# Side-chain swaps in a nanobody against a phage head-tail connector

The target is a phage gp6-like connector protein, from a family that helps join a phage's head to its tail. Its site combines an acidic stretch of helix and loop with a neighboring hydrophobic patch.

Target sequence: MTVTVDDLLDQLSEDDDRKPQLQIYFDTAKAYVKNAVSSDTVDAPFFSVENVSSIYDVAVLSYSMDLWINRSTTMPPTTAVDHMVGQLRGLYSSWKEAQDGQNLQTE

Starting nanobody: EVQLVESGGGLVQPGRSLTLSCAASGRTSITRGGGWYRQAPGKQRELVAAIILGGINYADSVKGRFTISRDNAKNSIYLQMNSLRPEDTALYYCARLRFFDSTPKYWGQGTQVTVSS

This is the structural model for those sequences.
């Protein structure tokens, strides 16, 4: 189970009635992080891998909070979020390689 | 509407074991950031064990004896307490923790653990 806007609310001192506004920033951050790694629906299982989902959750929450604090849907991610996206891309490459290696055994 | 409910406390002899449970209800997820604290009479509340996105942390005084675990399906966390000592006597609280600074947002009411002969 990956992070939701309710987790974002838990990070903040905002009232529950702010949830629709927070959802906008959460959805923006979620789309960014996923698409920065892979927008191919075949790769959806990657984001459910246990060590991947932990990094993904932190990246989405961190970026969501940055967008909310600055009231911006277009602000680029911070260096910290960029580093986490970089970690996800590295894990994705290894995961994709393992998928290809499982399908192909050289003799 | 967020509620955290602890259970499993009681009176036990030194050397015995107890398992504490904390079930969260409402919109929150205790399994994505939760921990156990304890407070002995006259002392400050202290962290015992925490599950956060980056891993599991234990207080030095309980390391090797206590184990924190989670069950996502039940939205619950647990504290397995082995080799209990009189100094473990305290009111034990579960808490929903914020991801980035591990600060509590929601607290349970607490469950008493008493270790004495």
């Amino acid at each position: 189970m990956t992070v939701t806007v309710d987790d974002l609310l838990d990070q903040l001192s905002e009232d529950d009635d702010r949830k629709p506004q927070l959802q906008i920033y959460f959805d923006t951050a979620k789309a960014y992080v996923k698409n920065a790694v892979s927008s191919d629906t075949v790769d959806a299982p990657f984001f459910s891998v246990e060590n991947v989902s932990s990094i993904y959750d932190v990246a989405v929450l961190s970026y969501s909070m940055d967008l909310w604090i600055n009231r911006s849907t277009t602000m680029p991610p911070t260096t910290a979020v960029d580093h986490m996206v970089g970690q996800l891309r590295g894990l994705y490459s290894s995961w994709k390689e393992a998928q290809d290696g499982q399908n192909l055994q050289t003799e | 509407e967020v509620q955290l409910v602890e259970s499993g406390g009681g009176l036990v002899q030194p050397g015995r074991s107890l398992t504490l449970s904390c079930a969260a209800s409402g919109r929150t997820s205790i399994t994505r950031g939760g921990g156990w604290y304890r407070q002995a009479p006259g002392k400050q509340r202290e962290l015992v064990a925490a599950i956060i996105l980056g891993g599991i942390n234990y207080a030095d005084s309980v390391k090797g004896r206590f184990t924190i675990s989670r069950d996502n399906a039940k939205n619950s966390i647990y504290l397995q307490m082995n080799s209990l000592r009189p100094e473990d006597t305290a009111l034990y609280y579960c808490a929903r923790l914020r991801f980035f600074d591990s600060t509590p947002k929601y607290w349970g009411q607490g469950t008493q653990v008493t270790v004495s002969s």

Numbering runs sequentially along each chain, with no antibody scheme applied. All structures here are models, and every binding effect is computed rather than measured.

Initially, the binder's R27, T28 and R32 in CDR1 and R96 and K105 in CDR3 face the acidic stretch. Also in CDR3, R98 rests against target Q11, while F99 and F100 reach the patch around target L61. Each step is compared with the reference, the best design so far.

## Step 1: S29Y+F99N

S29Y+F99N likely disfavors complex formation. In the reference, S29 in CDR1 only grazes target D10, while F99 lies against target D7 and L61 and hydrogen-bonds through its backbone to Q11. The variant has no reliable pose. Lost hydrophobic packing is plausible, but either swap could be responsible.

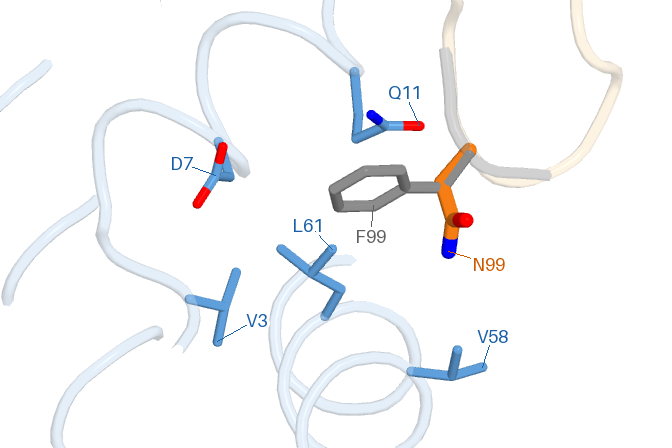
F99N laid onto the earlier pose, with the old side chain gray, the new one orange, and target residues including D7, Q11 and L61 blue. Here and below, any dashes link polar atoms that lie close in one sampled model; the text counts only contacts that most of the models share.

## Step 2: F99T

After F99T, the binder is predicted to bind more loosely. The model cannot place this variant with confidence. Threonine may be too small and polar to replace the ring against target L61, and the starting design remains the reference.

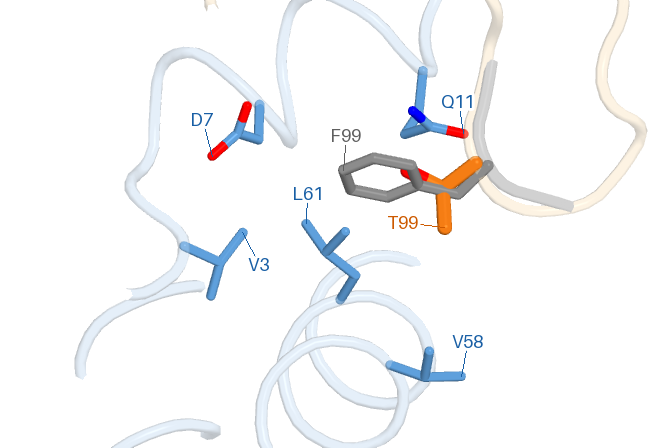
F99T laid onto the earlier pose, near target D7, Q11 and L61.

## Step 3: R32N+K105R

The binder carrying R32N+K105R is predicted to outperform the reference. N32 trades a salt bridge with target D7 for hydrogen bonds to D7 and the backbone of T2. R105 gives up lysine's hydrogen bonds to the target backbone at L9 and L12, but keeps contact with D10 and adds S13. Binder R98 also gains a hydrogen bond to target S13. Neither swap can be credited alone, and both carry forward.

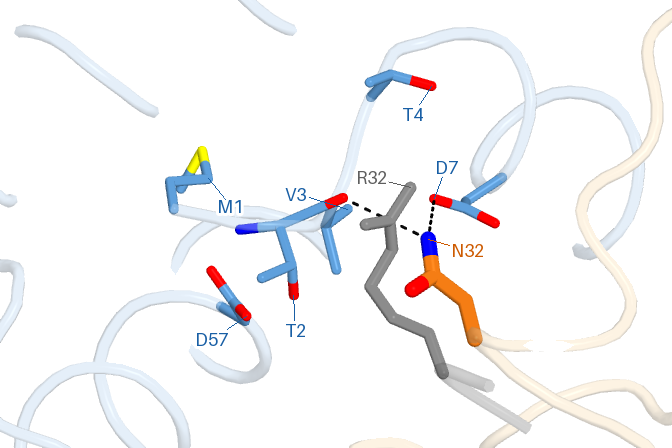
R32N beside target T2, V3 and D7.

## Step 4: R105F

R105F causes a large loss of predicted affinity. Arginine lies against target D10 and S13, whereas the phenylalanine variant finds no dependable pose. An uncharged ring probably suits this acidic, polar surface poorly.

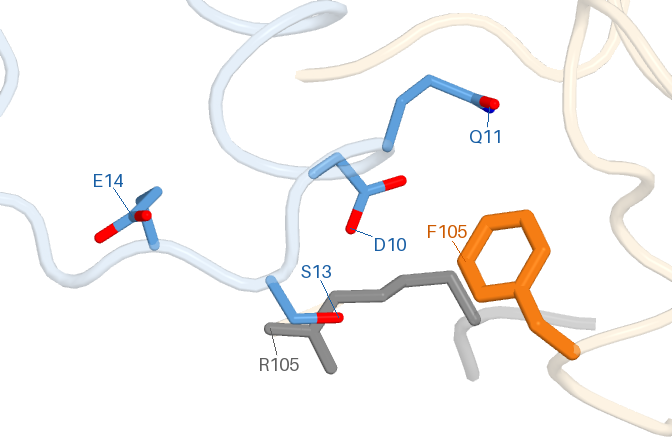
R105F beside target D10, S13 and E14.

## Step 5: R98F+R105G

The binder with R98F+R105G is expected to bind far less avidly than the reference. The swaps remove the arginines that touch target D10, Q11 and S13, and no convincing pose remains. Lost charge and hydrogen bonding could explain this, although the swaps' shares cannot be separated.

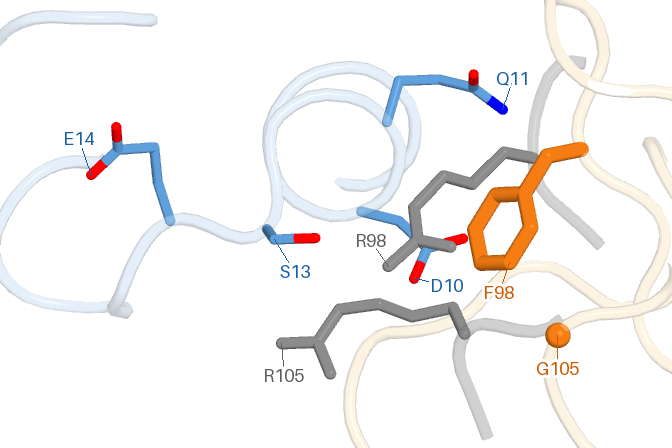
R98F+R105G beside target D10, Q11 and S13.

## Step 6: R96L

R96L likely disfavors complex formation strongly. R96 forms salt bridges with target D7 and D10, which leucine cannot do. The variant's placement is uncertain, but leaving those carboxylates without this partner is presumably costly.

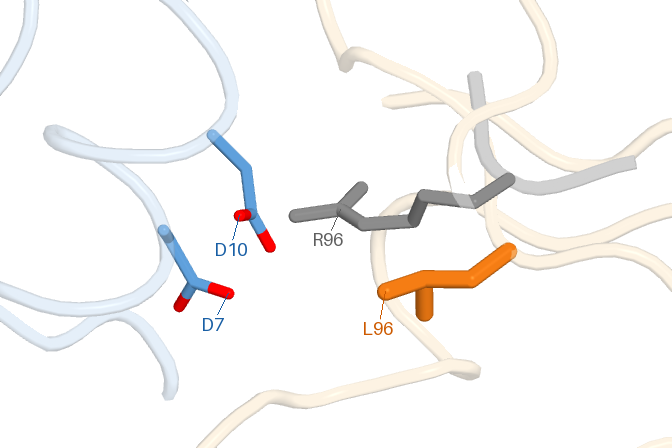
R96L beside target D7 and D10.

## Step 7: F100K

After F100K, the binder is expected to bind much more loosely. F100 nestles among target Q11, V58, L61, S62 and M65. The lysine variant has no trustworthy pose, perhaps because a charge is hard to bury against this largely nonpolar patch.

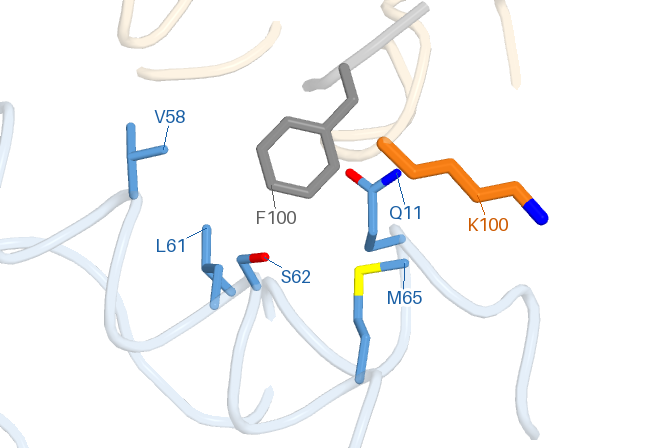
F100K laid onto the earlier pose, near target V58, L61 and M65.

## Step 8: N32S+R105F

The binder carrying N32S+R105F is predicted to fall far short of the reference. Its pose is unresolved, and the shorter serine may miss N32's hydrogen bonds to target T2 and D7. However, R105F is very damaging alone, so this says little about serine.

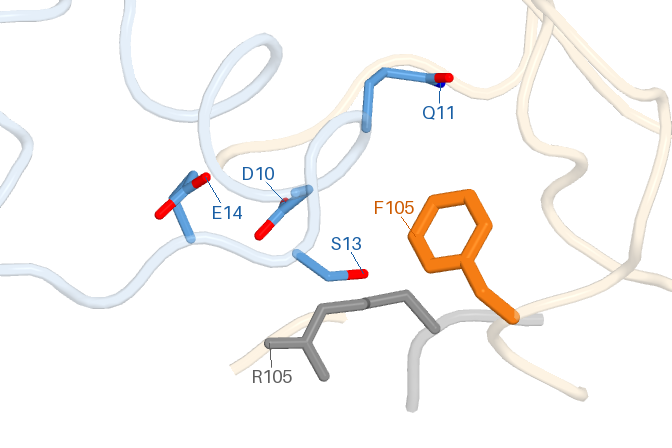
R105F from the paired swap, beside target D10, S13 and E14.

## Step 9: R27S+R105K

With R27S+R105K, much predicted affinity is lost. R27 makes salt bridges with target D10 and D16, touches D6 and L9, and hydrogen-bonds to the D6 backbone. Serine lacks that reach and charge, while K105 stays positive but loses arginine's broad tip. Without a reliable pose or separate swaps here, the cause stays open.

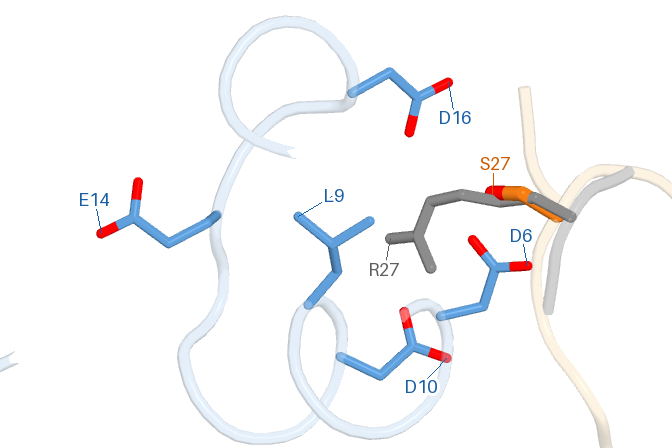
R27S laid onto the earlier pose, near target D6, D10 and D16.

## Step 10: R27K

The binder with R27K is expected to bind less avidly than the reference. Lysine keeps the salt bridge to target D16 but loses D6, L9 and D10. In this background, charge alone apparently cannot stand in for arginine, so R27 stays.

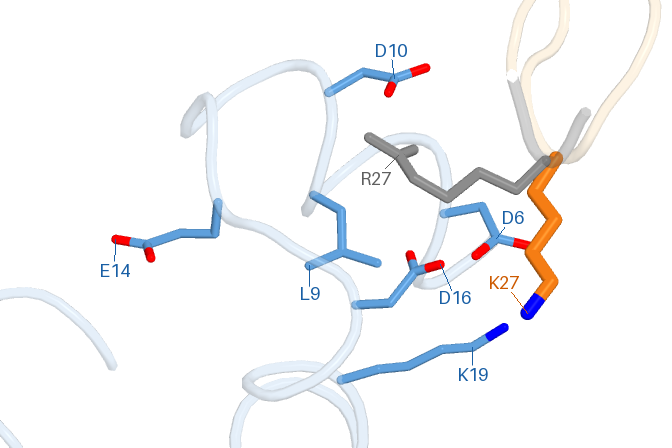
R27K beside target D6, L9, D10 and D16.

## Step 11: F99I

F99I likely favors complex formation. Isoleucine preserves the packing against target D7 and L61 and the backbone hydrogen bond to Q11, while dropping the ring's contact with V3. The contacts do not explain the gain, though the contrast with similarly branched threonine suggests that hydrophobicity matters. I99 joins the reference.

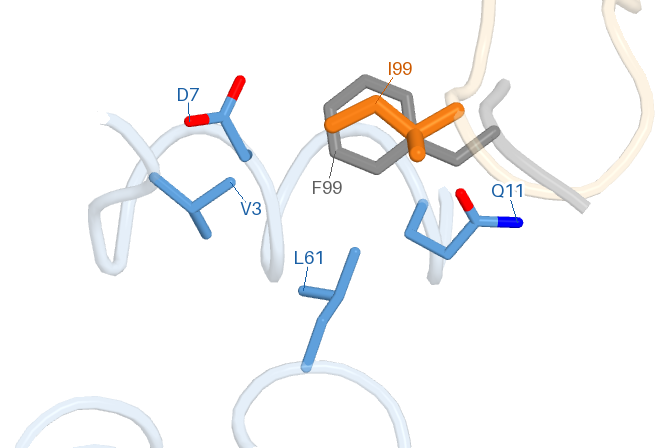
F99I beside target V3, D7, Q11 and L61.

## Step 12: F100L

After F100L, the binder is predicted to bind more tightly. Leucine no longer reaches target V58, but still meets Q11, L61, S62 and M65 and keeps the backbone hydrogen bond to Q11. With no new contact to account for the gain, a more comfortable fit is only an inference. L100 carries forward.

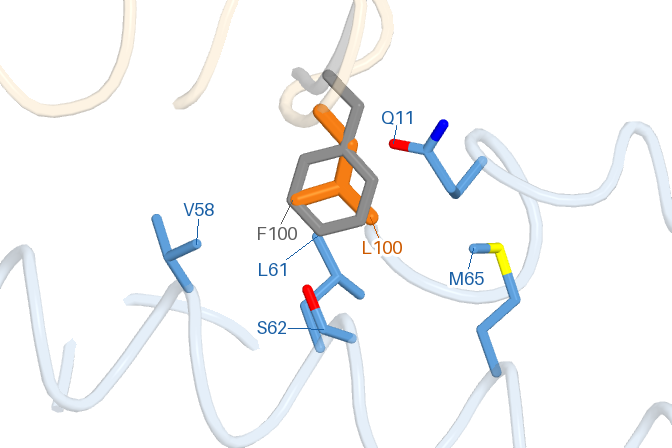
F100L beside target Q11, V58, L61 and M65.

## Step 13: R96P

The binder carrying R96P is predicted to underperform the reference by a wide margin. Proline makes no lasting target contact, so the salt bridges to D7 and D10 vanish. Binder R27 and R98 also lose hydrogen bonds to the target backbone, while R105 gains one but leaves target S13. Together with R96L, this suggests that the arginine anchors the polar network.

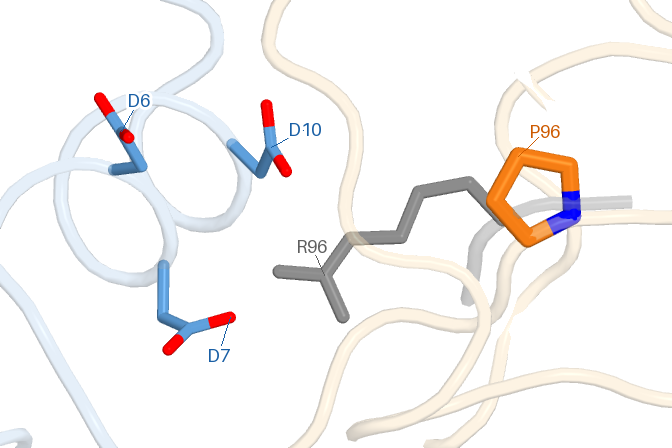
R96P beside target D6, D7 and D10.

## Step 14: L100K+R105H

As a result of L100K+R105H, predicted affinity drops sharply. The binder adopts a different pose, with K100 off the hydrophobic patch and against target W68 and the like-charged R71. H105 touches target S13, E14 and D15, but lacks the salt bridges that R105 now makes to D10 and D15 in the reference. Both swaps may contribute.

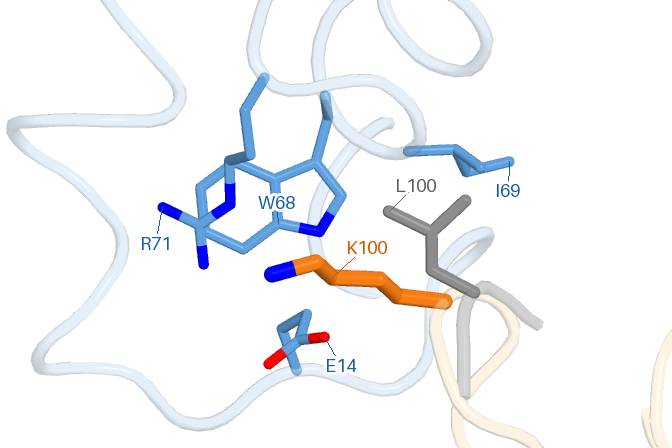
L100K with the old binder laid onto the new pose, near target W68 and R71.

## Step 15: I99R

The binder with I99R is expected to bind far less avidly than the reference. Arginine gains salt bridges to target D7 and D57 but abandons L61. Binder L100 trades target M65 for V58, and binder N32 and R96 lose packing against target D7 and D10, respectively. The new charge pairs apparently cannot repay the disturbed packing.

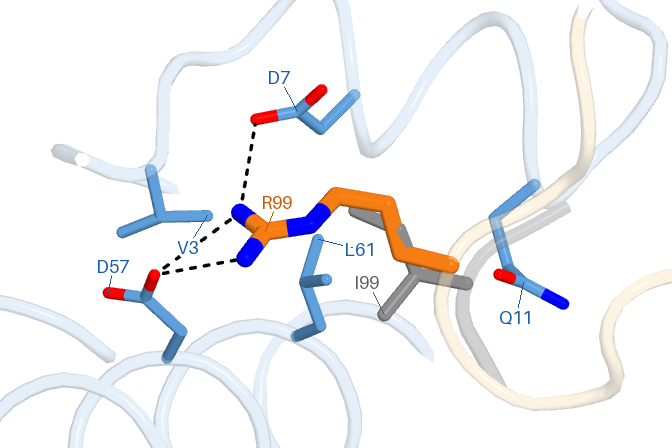
I99R beside target D7, D57 and L61.

## Step 16: R27S

R27S likely leaves complex formation about unchanged. Serine replaces arginine's extensive network with just a hydrogen bond to target D16. The contacts do not explain this tolerance, especially given the earlier cost of R27K. Perhaps the binder depends less on this position once I99 and L100 are present. The reference keeps R27.

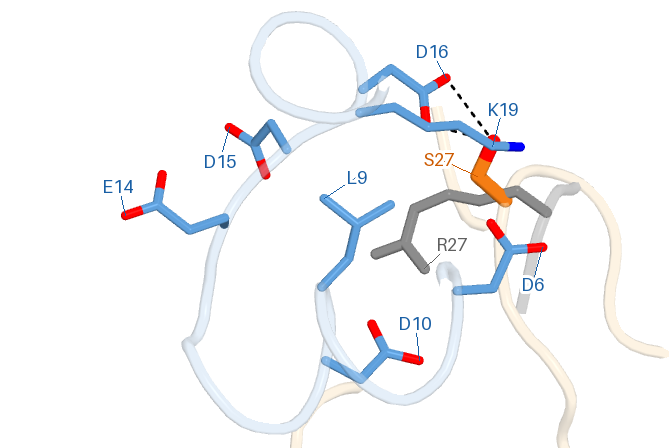
R27S beside target D6, D10 and D16.

## Step 17: D101N

After D101N, the binder is expected to bind much as before. Either side chain at this CDR3 position only brushes target Q11, which may be why removing the charge matters little. D101 is retained.

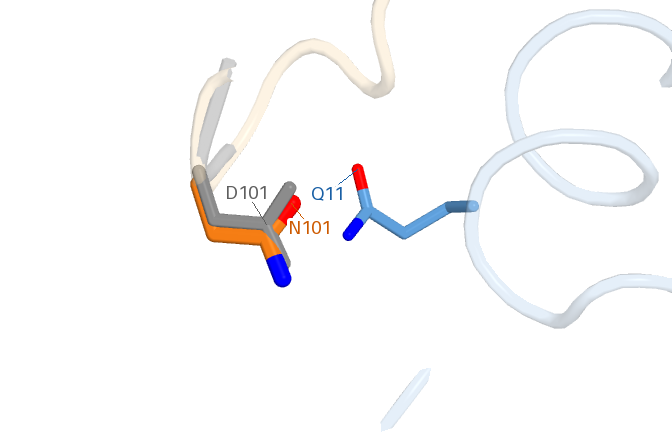
D101N beside target Q11.

## The resulting design

The best design carries R32N+F99I+F100L+K105R and is predicted to bind far better than the start, with a confidently modeled interface.

Final sequence: EVQLVESGGGLVQPGRSLTLSCAASGRTSITNGGGWYRQAPGKQRELVAAIILGGINYADSVKGRFTISRDNAKNSIYLQMNSLRPEDTALYYCARLRILDSTPRYWGQGTQVTVSS

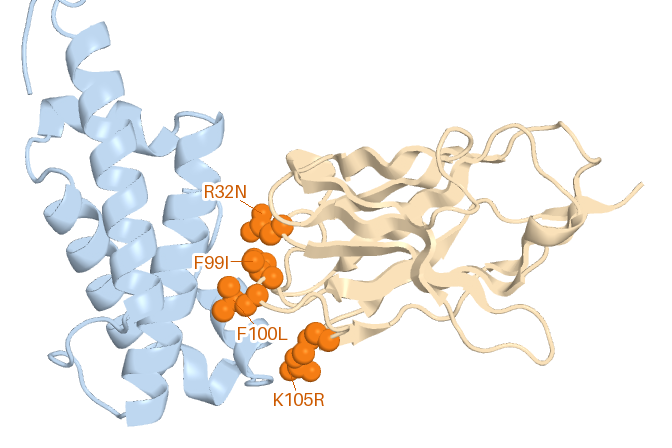
The whole final complex, with the target pale blue, the binder pale orange and side chains that differ from the start as orange spheres.

## What this target wants from a binder

The predictions favor CDR3 arginines against the acidic stretch, above all R96 at target D7 and D10, and R105 at target D10 and D15. Binder N32 and R98 supply hydrogen bonds, though neither is tested alone. At binder positions 99 and 100, the models prefer isoleucine and leucine, respectively, to phenylalanine, covering target L61 and M65 while the binder backbone holds target Q11.

The models disfavor polar or charged side chains at 99 and 100, even when new salt bridges form, and nonpolar replacements at 96 and 105. Binder position 101 tolerates asparagine, and the value of R27 appears to depend on the rest of the interface.